Researcher: Which surface does this nanobody cover on its target, the bacterial toxin 50 domain-containing protein from Fusobacterium necrophorum?
Target: METARNILNDFQNTGEKIERDEKIIKEIVDTQGKYIGIYINEKGERSVTSRFTIHYDSKGTAHIVPANPRP
Starting nanobody: QVQLQESGGGLVQAGGSLRLSCATSTHLSSLSLVAWFRQAPGKEREFVAVLLVDGGSTDYANSVKNRFTISRDNAKNTVYLQMNSLKPEDTAVYYCAADRKSDGDIYSIDDLNWGQGTQVTVSS

A model of the two together, with the target as the first chain:
Amino acid sequence: METARNILNDFQNTGEKIERDEKIIKEIVDTQGKYIGIYINEKGERSVTSRFTIHYDSKGTAHIVPANPRP
Amino acid sequence: QVQLQESGGGLVQAGGSLRLSCATSTHLSSLSLVAWFRQAPGKEREFVAVLLVDGGSTDYANSVKNRFTISRDNAKNTVYLQMNSLKPEDTAVYYCAADRKSDGDIYSIDDLNWGQGTQVTVSS
Repeated sequence: METARNILNDFQNTGEKIERDEKIIKEIVDTQGKYIGIYINEKGERSVTSRFTIHYDSKGTAHIVPANPRP
Repeated sequence: QVQLQESGGGLVQAGGSLRLSCATSTHLSSLSLVAWFRQAPGKEREFVAVLLVDGGSTDYANSVKNRFTISRDNAKNTVYLQMNSLKPEDTAVYYCAADRKSDGDIYSIDDLNWGQGTQVTVSS
């Protein structure tokens, strides 16, 4: 989806990075309302968010999902 | 095309309250979300609040949490922004925006339907 690529391009390296084995595996970015997502918690409850998680894989690709608006 | 019209702006002293209205041209159930943004002179438009129509969940910018409340009246096809404990830094043109229901779960603000805005001025 072009929207996910735009979030990556605009917000990559602006957020909180999380490491495992000395590699960054995900990054949580706040788009400040430029993008709005629907976050679903572990109970299945839906909420709106402007925060997103960028998941980095070992092949150099990334995918983006909405993140908890109130961590 | 969803048409939106804001109203309720005005001049208010710091510490005061205002309620903004966003009247929509369609039934609210046909929308996926309704949001409020604001723009102060010389600044970029910033997010204020959003309401997800299905389920009614909401979110707010940190600068307005616990002071502003987004709500709706389905019978009137209207979404509200209740603004309490207003500060001079809340002075801005306030815009509502909405999108129709879609199959996506991520929205760009550039693709929303926007109202014309209503001026809120908070004096010290």

Modeller: A patch of strands with a neighbouring helix and loops, though the starting design has no reliable pose. All structures and binding outcomes here are computed predictions, not assay results. Numbering is sequential along each chain, not by an antibody scheme.

Researcher: In the binder's CDR2, do serine 57 to threonine and threonine 58 to histidine reduce predicted affinity?

Modeller: No, they leave it about as is. Neither version docks convincingly, so contacts explain nothing.

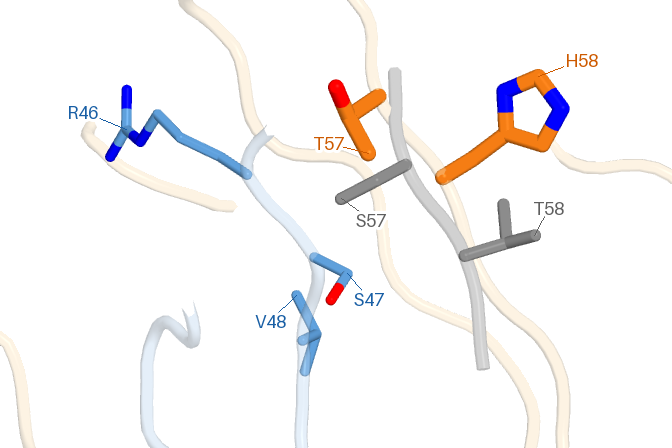
Serine 57 to threonine and threonine 58 to histidine near target Arg46, Ser47 and Val48, with old side chains gray, new ones orange and target residues blue. Each close-up shows one of several predicted models, with close polar atoms joined by dashes; a bond that most other predictions lack is treated as absent in the text.

Researcher: Would aspartate 59 to threonine in CDR2, with tyrosine 107 to aspartate in CDR3, be a step backward?

Modeller: Yes, predicted binding worsens. Losing an aromatic ring could cost packing, but the pose remains too uncertain to tell.

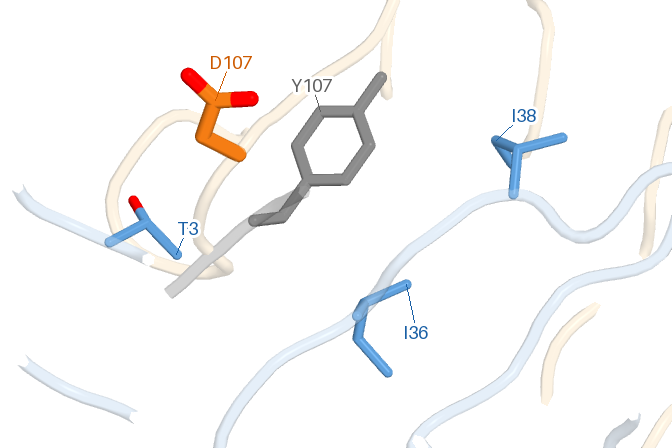
Tyrosine 107 to aspartate, with target Thr3, Ile36 and Ile38.

Researcher: Do valine 50 to glutamate in CDR2 and aspartate 105 to asparagine in CDR3 hold the target more firmly?

Modeller: Less firmly, by prediction. One adds a charge and the other removes one, but no dependable pose shows which matters.

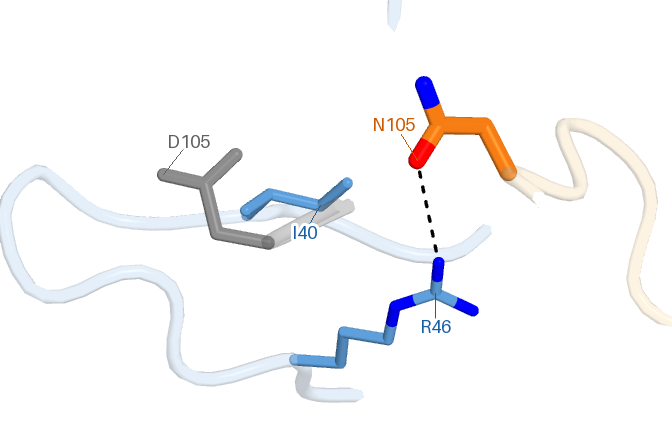
Aspartate 105 to asparagine near target Ile40 and Arg46, with the old binder overlaid on the new pose.

Researcher: Suppose I order serine 57 to glycine with isoleucine 109 to proline, in CDR3. Better or worse?

Modeller: Neither; predicted binding is about the same. Glycine loosens a backbone and proline stiffens it, but the placement stays unresolved.

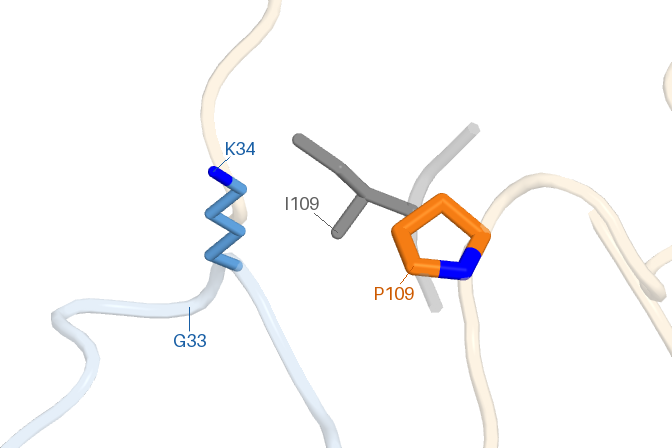
Isoleucine 109 to proline, with target Gly33 and Lys34.

Researcher: Which way would aspartate 59 to serine with isoleucine 109 to leucine move binding?

Modeller: The prediction roughly stays put, although a pose emerges. Ser59 rests against target Ser47 and Val48. Leu109 lies along target Gly33 through Ile36, with a backbone hydrogen bond to Lys34. The parent sequence is still the starting one.

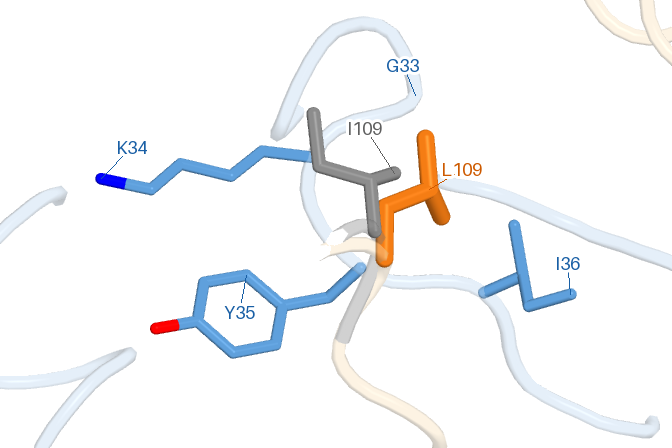
Isoleucine 109 to leucine, with target Gly33, Lys34, Tyr35 and Ile36.

Researcher: Is leucine 52 to tyrosine in CDR2, with aspartate 105 to proline, enhancing, neutral or detrimental?

Modeller: Detrimental, as modelled. Proline cannot donate a backbone hydrogen bond, but without a trustworthy pose that explanation is a guess.

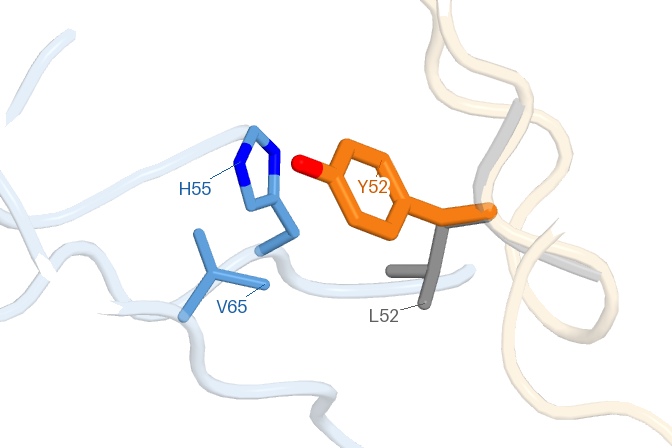
Leucine 52 to tyrosine near target His55 and Val65, with the old binder overlaid on the new pose.

Researcher: Does leucine 52 to tyrosine reduce affinity when paired with serine 108 to methionine in CDR3?

Modeller: Yes, predicted affinity falls, again with no settled pose. Both Tyr52 mutants fare worse, though neither isolates it.

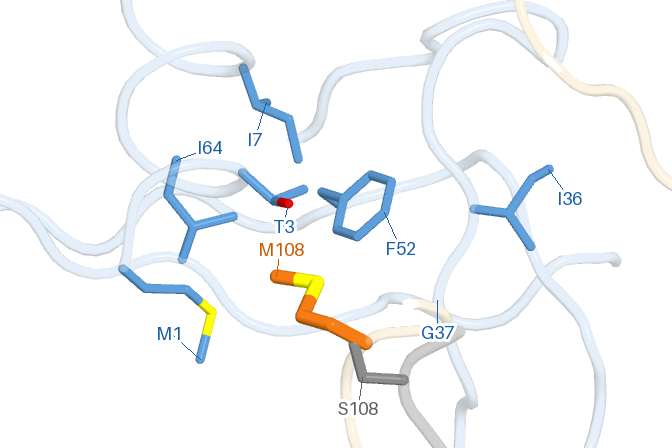
Serine 108 to methionine near target Ile7, Ile36 and Phe52, with the old binder overlaid on the new pose.

Researcher: Would threonine 58 to methionine with aspartate 105 to leucine set the binder back?

Modeller: No, it is a large predicted step forward, and becomes the parent sequence. In the now defined pose, Leu105 packs against target Ile38 and Ile40, and its backbone hydrogen-bonds to that of Ile38. Met58 only grazes target Val48. Replacing a charge with a hydrophobic side chain plausibly suits those isoleucines, though the substitutions arrive together.

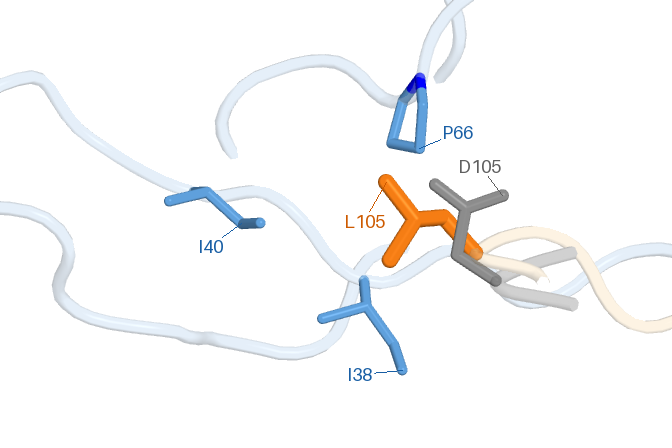
Aspartate 105 to leucine, with target Ile38, Ile40 and Pro66.

Researcher: Do leucine 52 to valine and leucine 105 to tyrosine give a firmer hold than that parent sequence?

Modeller: No, a weaker one is expected. Leu52 reaches target Ile38, Arg46, Ser47 and Val48; the shorter valine reaches only Val48. Tyr105 keeps the backbone bond but loses the packing against Ile38 and Ile40. These losses seem to outweigh new contacts from binder Ile106 and Ile109.

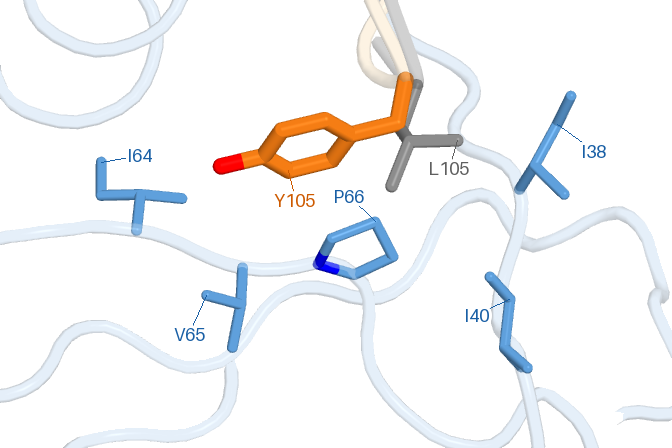
Leucine 105 to tyrosine, with target Ile38, Ile40 and Pro66.

Researcher: If I order leucine 52 to phenylalanine with serine 108 to aspartate, should I expect better or worse binding?

Modeller: Better, by prediction, so both carry forward. Binder Phe52 keeps only target Ile38 and Arg46, while Asp108 lies against target Tyr35 as serine does. Elsewhere, Leu105 loses target Ile40, but binder Phe47 meets target Val48, and binder Ser57 and the Asp54 backbone hydrogen-bond to Arg46. The ring may position Arg46 for those bonds.

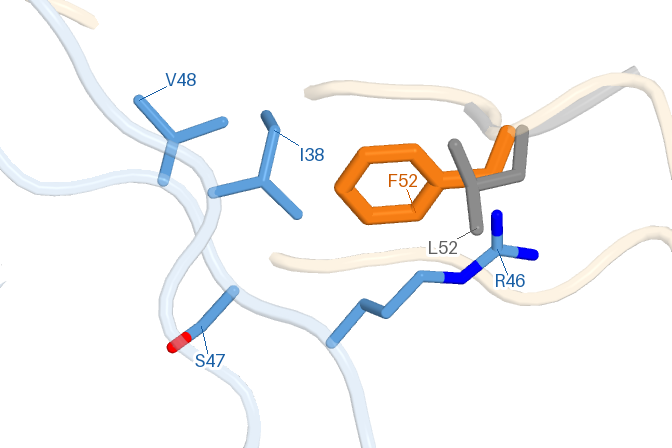
Leucine 52 to phenylalanine near target Ile38, Arg46, Ser47 and Val48, with the old binder overlaid on the new pose.

Researcher: In what direction would phenylalanine 52 to leucine, with valine 53 to leucine, move binding?

Modeller: Downward, in the model. Leu52 still touches target Ile38 and Arg46, and position 53 makes no lasting contact either way. Despite some added packing elsewhere, both hydrogen bonds to Arg46 disappear, as does one from binder Tyr60 to target Arg70, which may explain the drop.

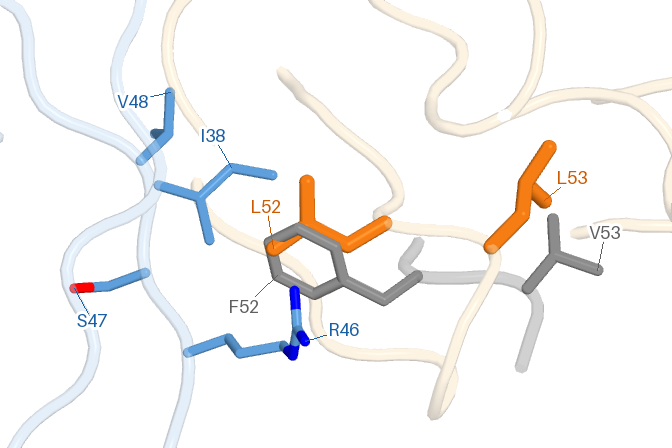
Phenylalanine 52 to leucine and valine 53 to leucine, with target Ile38, Arg46, Ser47 and Val48.

Researcher: How would you classify leucine 33 to phenylalanine in CDR1, with phenylalanine 52 to tryptophan?

Modeller: About neutral, as computed, so the parent sequence stands. The larger Trp52 adds target Ser47 and Val48 to its contacts. However, position 33 loses its faint touch on target Ile38, and binder Tyr107 leaves target Ile36. Gains and losses may cancel.

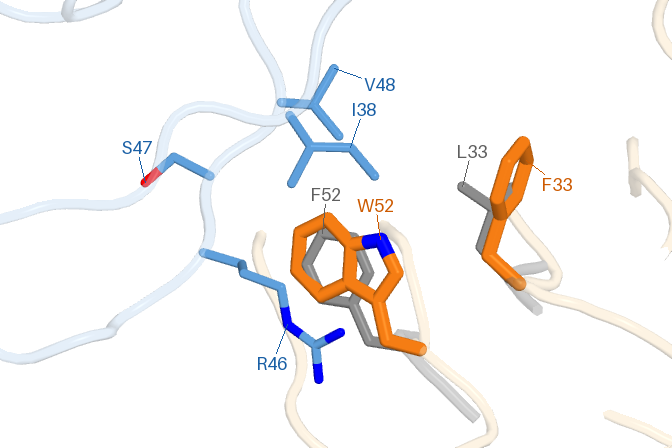
Phenylalanine 52 to tryptophan and leucine 33 to phenylalanine, with target Ile38, Arg46, Ser47 and Val48.

Researcher: Does isoleucine 109 to valine reduce affinity?

Modeller: No, it raises predicted affinity, and this lone substitution is kept. Valine retains the backbone bond and packing with target Lys34 and adds Tyr35 and Ile36. Being shorter, it perhaps lets CDR3 settle closer to that strand. The gain comes despite target Arg70 losing its salt bridge with binder Asp59 and its hydrogen bond with Tyr60.

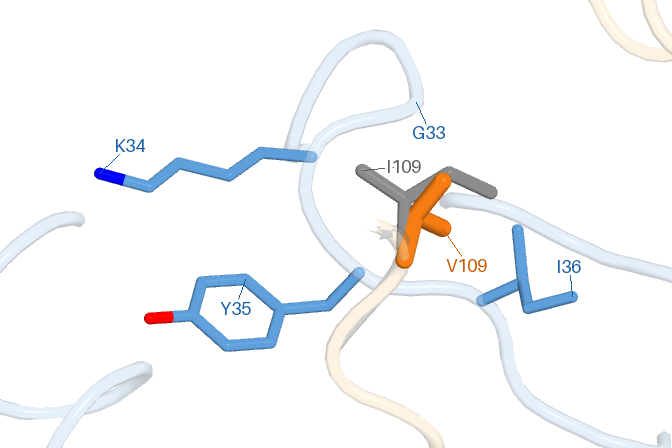
Isoleucine 109 to valine, with target Gly33, Lys34, Tyr35 and Ile36.

Researcher: Would phenylalanine 52 to leucine with serine 57 to alanine be a step backward?

Modeller: Yes, modelled binding worsens. Leu52 keeps target Ile38 and Arg46, but Ala57 has no hydroxyl and merely leans on Arg46 instead of hydrogen-bonding. Binder Asp54 loses its bond to that arginine too, and Ile106 loses target Thr3.

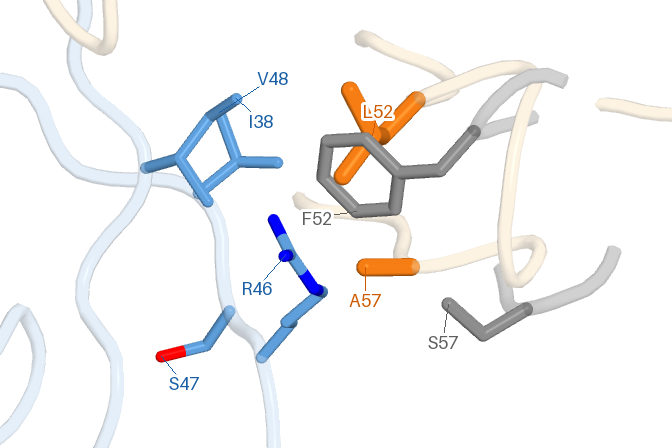
Phenylalanine 52 to leucine and serine 57 to alanine, with target Ile38, Arg46, Ser47 and Val48.

Researcher: Is the target held more firmly with phenylalanine 52 to leucine and aspartate 108 to arginine?

Modeller: No, less firmly, the prediction says. Arg108 adds a hydrogen bond to target Tyr35, and Leu52 picks up target Val48. Yet binder Phe47 loses Val48, and both bonds to Arg46 vanish. Those bonds go with each return to Leu52, suggesting the ring supports them.

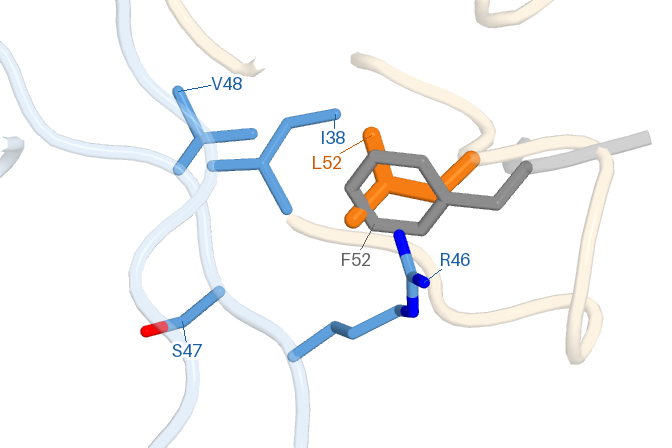
Phenylalanine 52 to leucine, with target Ile38, Arg46, Ser47 and Val48.

Researcher: Would an order for methionine 58 to threonine, with isoleucine 106 to methionine in CDR3, bring better or worse binding?

Modeller: Better; predicted binding improves and both are kept. Position 58 only brushes target Arg46 either way. Met106 keeps isoleucine's contacts with the target's Phe52, Ile64 and Pro66 but drops Thr3. Flexible methionine may fit that hydrophobic cluster more comfortably, though the contacts don't explain the gain.

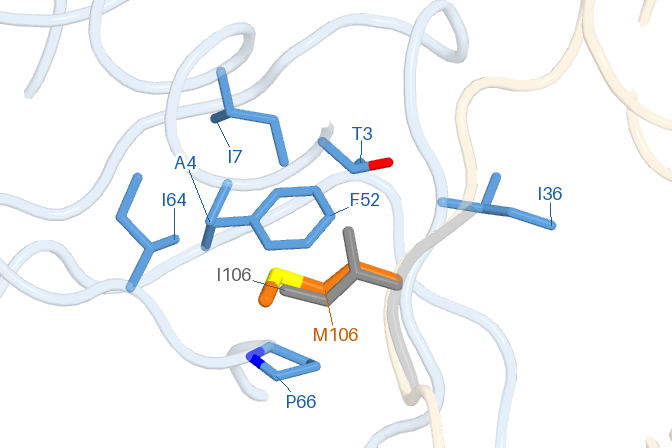
Isoleucine 106 to methionine, with target Thr3, Phe52, Ile64 and Pro66.

Researcher: Which design comes out best overall?

Modeller: That last mutant, predicted to bind far better than the start, with a confident interface. It carries Phe52, Leu105, Met106, Asp108 and Val109, with Thr58 restored.
Final nanobody: QVQLQESGGGLVQAGGSLRLSCATSTHLSSLSLVAWFRQAPGKEREFVAVLFVDGGSTDYANSVKNRFTISRDNAKNTVYLQMNSLKPEDTAVYYCAADRKSDGLMYDVDDLNWGQGTQVTVSS

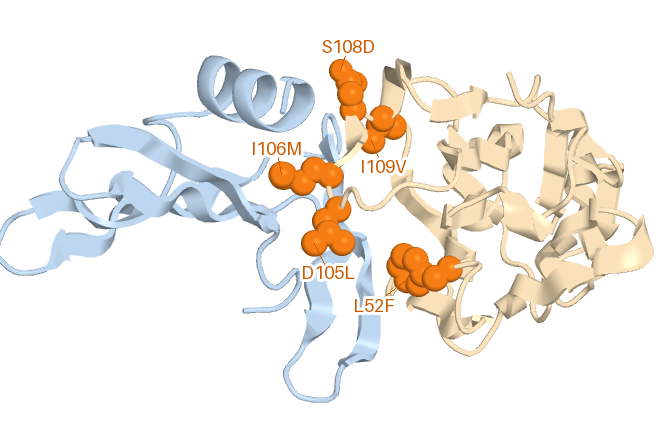
The final complex, with the target pale blue, the binder pale orange and side chains that differ from the start as orange spheres.

Researcher: What does this target want from a binder?

Modeller: The predictions favor a largely hydrophobic CDR3 running along the target's Lys34 to Ile38, with backbone hydrogen bonds from binder Leu105, Tyr107 and Val109. They favor leucine at 105 against target Ile38, tyrosine at 107 over Ile36 and Ile38, and compact valine at 109. Binder Met106 covers the target's Phe52, Ile64 and Pro66, while Asp108 rests on Tyr35.

In CDR2, they favor phenylalanine at 52, with tryptophan apparently tolerated, and hydrogen bonds from Ser57 and the Asp54 backbone to target Arg46. Binder Phe47, Val50 and Asp59 surround target Val48.

They disfavor shrinking binder position 52 to leucine or valine, putting tyrosine there, moving away from leucine at 105, and placing aspartate at 107. Those warnings all come from paired substitutions, so blame for any one remains an inference.